The target is a CBS domain-containing protein from Pseudomonas aeruginosa.

Target sequence: RRPAPWPSCCRTTGYPPARCDARSLTYALRRRMGELTAARIMSRDVQTASTETFIDDAWKQLQDHRLKALPVLDEHRRLAGIVTQSDLLKHFRPDGSPFKRLRFLRGTKLKTIMTTPVVCVQADTHAVELVSLLSDEGLHCLPVLNEAGYLVGIVSQTDLIAALYRNWLQHLGQADQIT

Starting minibinder sequence: MEEYTLEDFEKDYKELVEEFPEFEELLGPIYKLVRKNWENLSEEEKKIPVLLSMLMTAIAEGDEEEVKKVKKEIKQ

All the structures and binding effects here come from computation, not from measurement.

We begin with the edit F23H, in the binder's second helix, where phenylalanine rests against the target's A22 and L25. This mutant is predicted to weaken binding, and we keep the starting design. No reliable pose emerges, but histidine is probably too polar for this greasy patch.

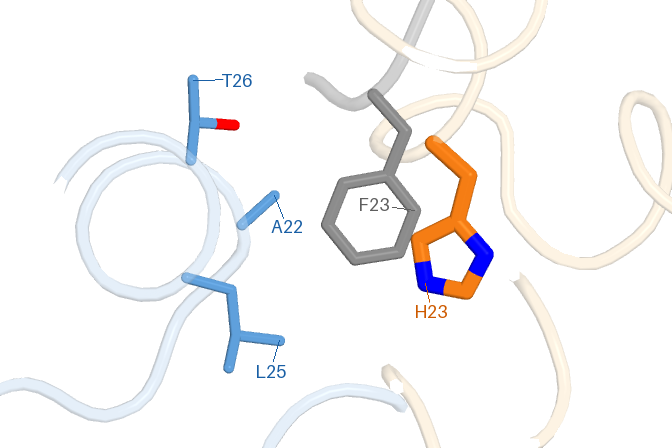
F23H near target A22, L25 and T26, with the old side chain gray, the new one orange and target residues blue. These views use one predicted model apiece and draw its polar contacts as dashes; the text counts only contacts that most of the models share.

In the third helix, E61R replaces a glutamate that has no lasting contact with the target. The edit is predicted to strengthen binding and becomes the running best. Arginine finds no steady partner either, and binder I48 loses touch with target L169, so the contacts don't explain the gain.

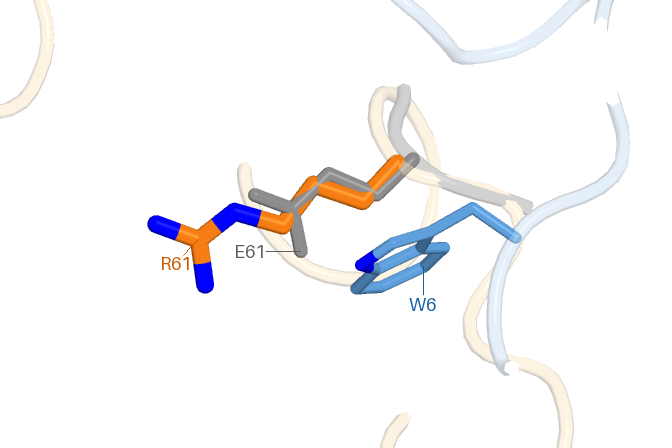
E61R near target W6, with the old binder superimposed on the new pose.

Now take N37P. This second-helix asparagine hydrogen-bonds to target Q157 and lies against T158 and I161. Predicted binding weakens. Proline keeps only the I161 contact, although binder L33 now also reaches target V131 and L160. The likely costs are the missing hydrogen bond and the strain proline puts on a helix.

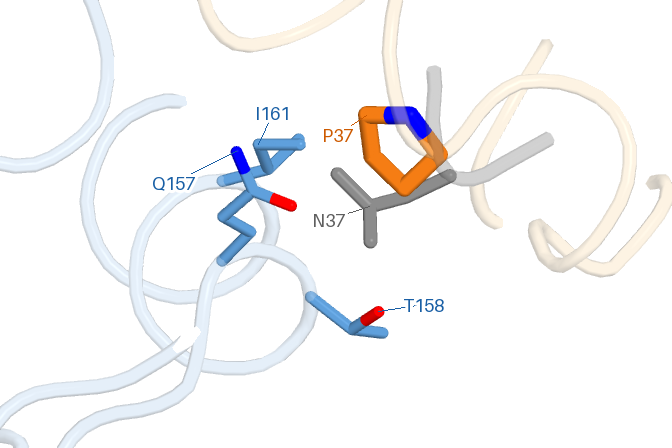
N37P beside target Q157, T158 and I161.

R61L returns us to the new arginine, which has no regular partner on the target. Leucine is predicted to weaken binding, so arginine stays. Leucine makes no lasting contact either. Since arginine outdoes both glutamate and leucine, its positive charge may suit this very acidic binder, though that is a guess.

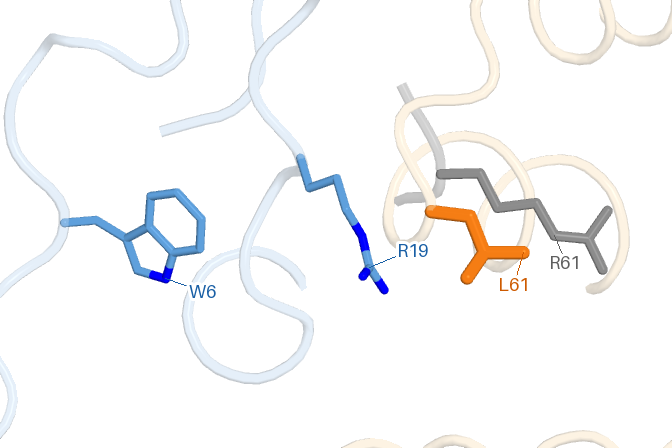
R61L near target W6 and R19.

With M56Y, we change a third-helix methionine that nestles against target L25 and L29. The prediction is weaker binding. Tyrosine keeps both leucines and adds L172, while binder I30 loses target V131. Perhaps the bulky, rigid ring disturbs the fit nearby.

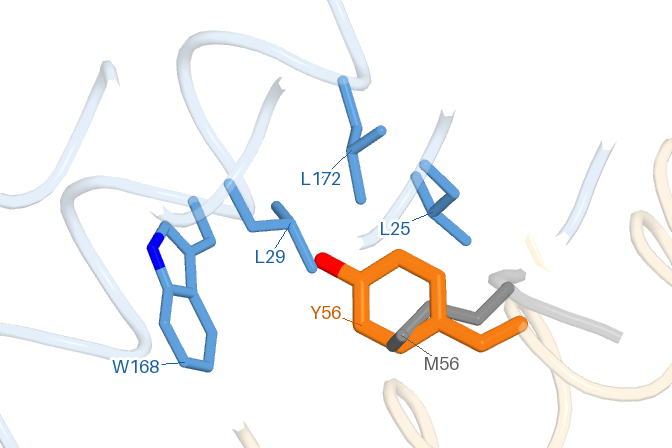
M56Y among target L25, L29, W168 and L172.

Consider L26E, at a second-helix leucine surrounded by the target's T26, L29, R30 and W168. This mutant is predicted to weaken binding sharply. The complex has no trustworthy pose. Burying a carboxylate among largely nonpolar groups is probably too costly, even with an arginine close by.

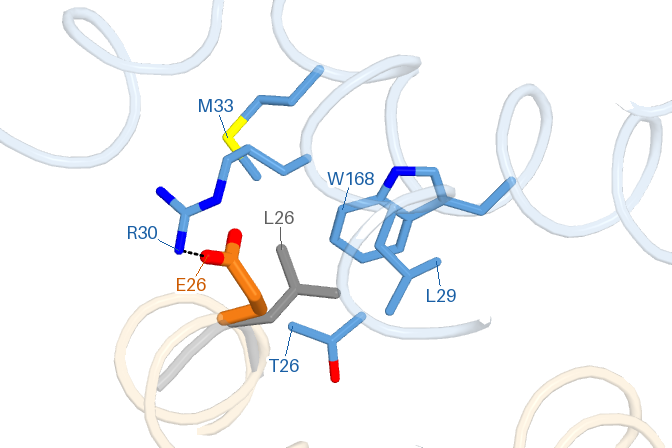
L26E among target T26, L29, R30, M33 and W168.

Two turns along, L33E makes the same substitution where leucine touches target L134, S135, Q157 and I161. Predicted binding again weakens greatly, with no dependable pose to inspect. Presumably glutamate gives up both the hydrophobic packing and its surrounding water, and gets little back.

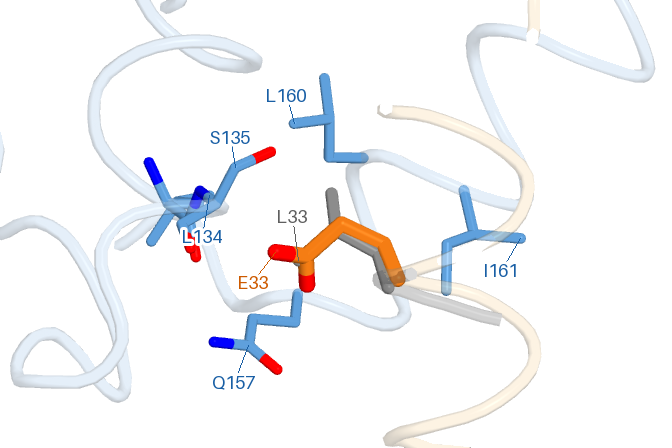
L33E near target L134, S135, Q157, L160 and I161, with the mutant superimposed on the earlier design's pose.

At the end of that helix, N40D alters an asparagine that only grazes target K68 and T158. Binding is predicted to strengthen, and we have a new running best. Aspartate forms a salt bridge with K68, and binder K36 now meets target Q157. The likely benefit is a complementary charge at the rim, added with almost no change in shape.

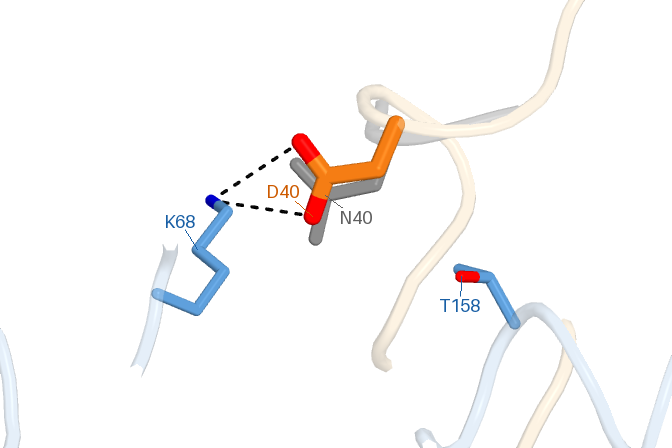
N40D beside target K68 and T158.

S53H enlarges a third-helix serine that makes no consistent contact with the target. This edit is predicted to strengthen binding substantially, and it joins E61R and N40D in the running best. Histidine both lies against target Y165 and hydrogen-bonds to it, while binder V34 gives up its contact with that tyrosine. A polar ring plausibly suits Y165 because it can engage both the aromatic ring and the hydroxyl, where serine is too short.

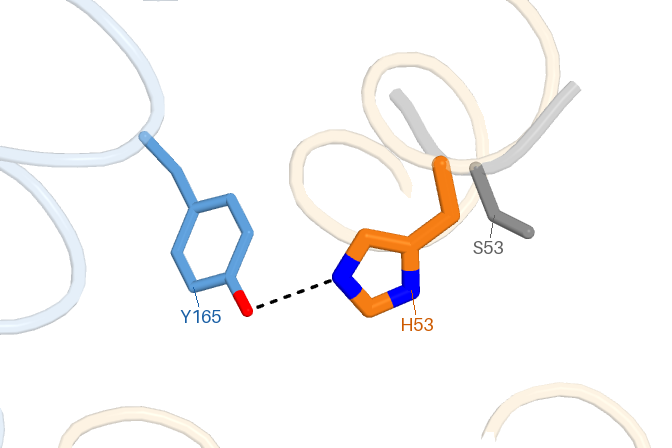
S53H beside target Y165.

E2S sits in the binder's N-terminal loop, where glutamate has no steady target partner. Predicted binding is essentially unchanged, and the running best stands. Serine also stays clear of the interface, which probably explains the indifference.

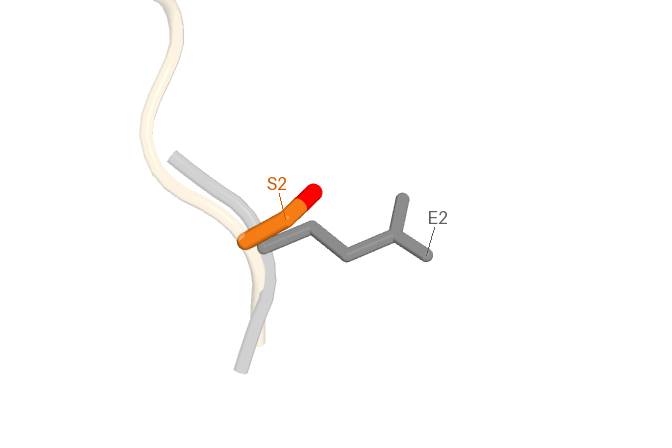
E2S, with no target residue close enough to draw.

Next, E45D shortens a third-helix glutamate that just brushes target A162 and R166. The mutant is predicted to bind about as well, and is not carried forward. Aspartate does form a salt bridge with R166, and binder L41 picks up target I161. Both side chains carry the same charge, so the bridge may add little new attraction.

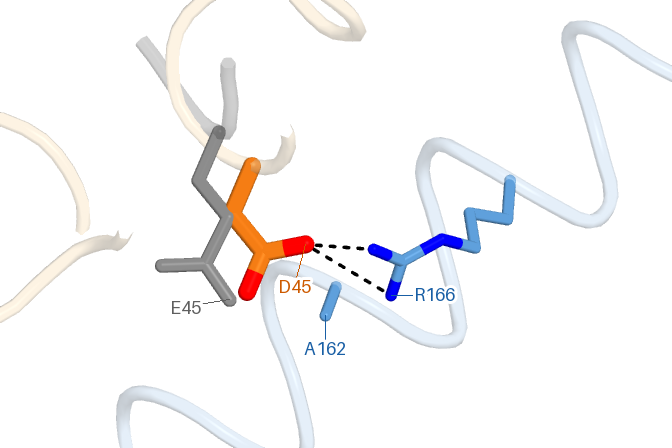
E45D beside target A162 and R166.

One turn on, P49S replaces a proline that leans on target Y165. Predicted binding holds level, so proline stays. Serine preserves that contact. Binder E45 gains target A162 and a salt bridge to R166, and binder L41 takes up the target I161 contact that binder N37 loses. These small shifts appear to balance out.

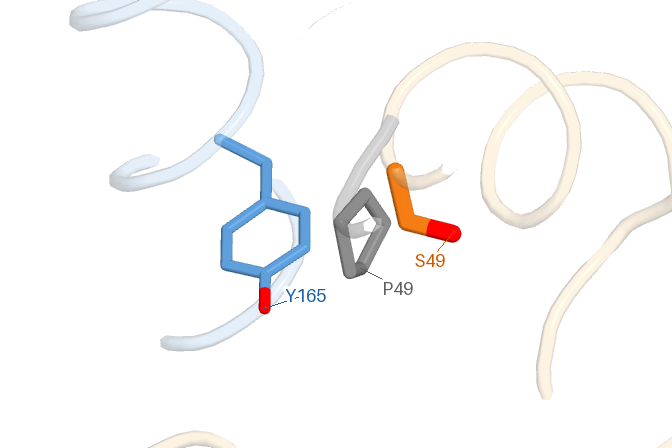
P49S beside target Y165.

L27A trims a second-helix leucine whose partner is target W168. The edit is predicted to weaken binding severely. Alanine no longer holds the tryptophan, and the hydrogen bond between binder H53 and target Y165 disappears too. So this leucine may both cover W168 and support the arrangement around Y165.

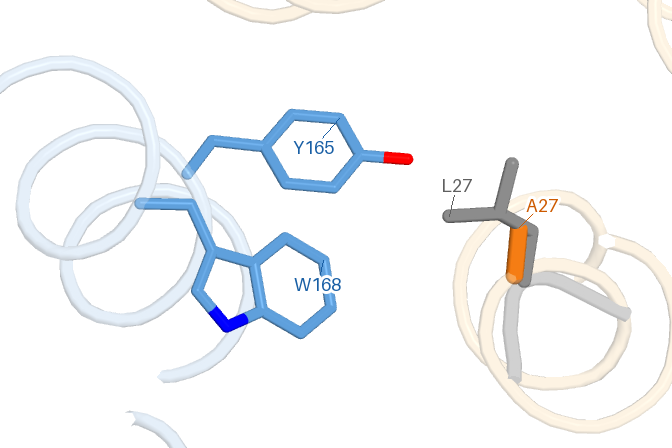
L27A near target Y165 and W168.

In the third helix, I59K puts a charge where isoleucine touches target C20, L25 and L172. We see little change in predicted binding, and keep isoleucine. Lysine loses C20 but retains both leucines, while binder E22 forms a salt bridge with target R19 and binder V34 regains target Y165. Lysine's long hydrocarbon stem can probably do the packing while its charged tip stays in water.

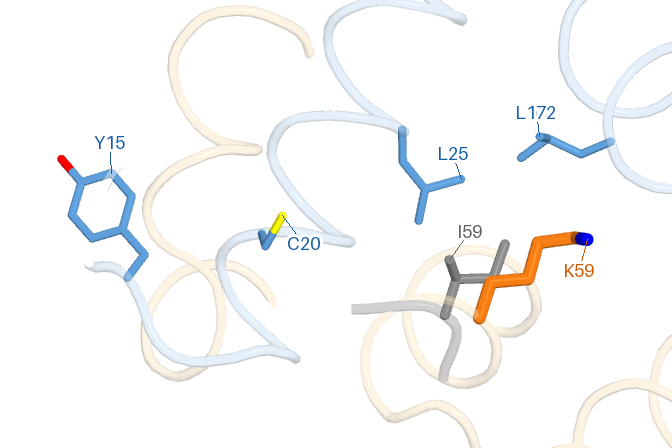
I59K among target Y15, C20, L25 and L172.

M56I revisits the methionine lying against target L25 and L29. Binding is predicted to stay about the same, and the running best is retained. Isoleucine only skims L25, L29 and L172, and binder I59 loses target L172. Set beside tyrosine, this suggests the position tolerates looser packing better than extra bulk.

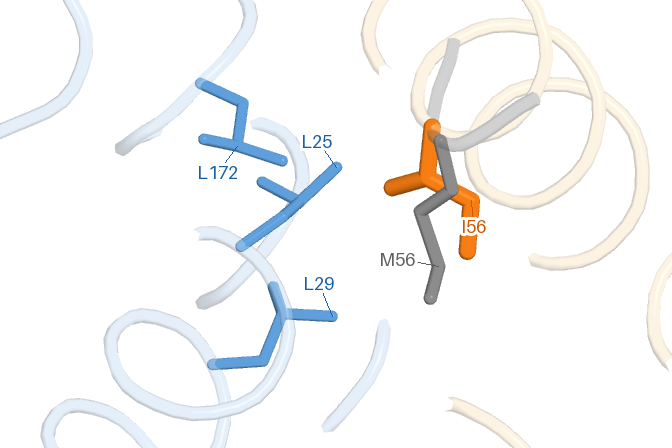
M56I near target L25, L29 and L172.

The best design overall thus carries N40D, S53H and E61R. It is predicted to bind far more strongly than the starting design, with a confidently modelled interface.

Final sequence: MEEYTLEDFEKDYKELVEEFPEFEELLGPIYKLVRKNWEDLSEEEKKIPVLLHMLMTAIARGDEEEVKKVKKEIKQ

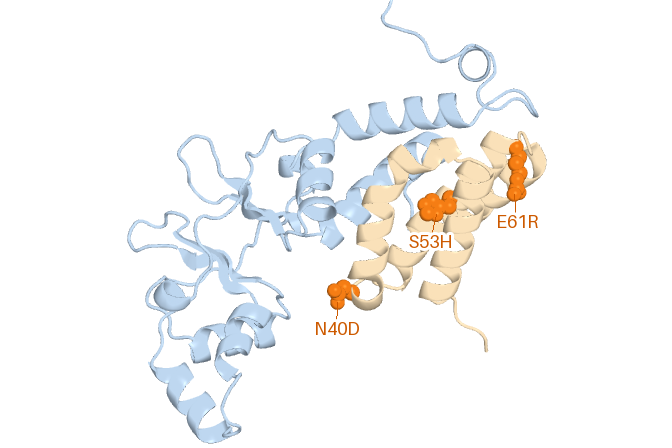
The final complex, with the target pale blue, the binder pale orange and the side chains that differ from the start as orange spheres.

So what does this target want? The predictions favor a hydrophobic face along the binder's second helix: F23 against target A22 and L25, L26 and L27 against target W168, and L33 against target L134 and I161. Binder I30 and L52 also sit against target Y165 and W168, though neither is tested here.

Around that core, they favor polar groups with specific partners: binder H53 on target Y165, binder N37 on target Q157, and binder D40 opposite target K68. Arginine is preferred at binder position 61, for unclear reasons, while positions 2, 45, 49 and 59 tolerate the substitutions tried.

The changes to avoid, by these predictions, are an acid at binder position 26 or 33, histidine at 23, a small side chain at 27, proline at 37 and a bulky ring at 56.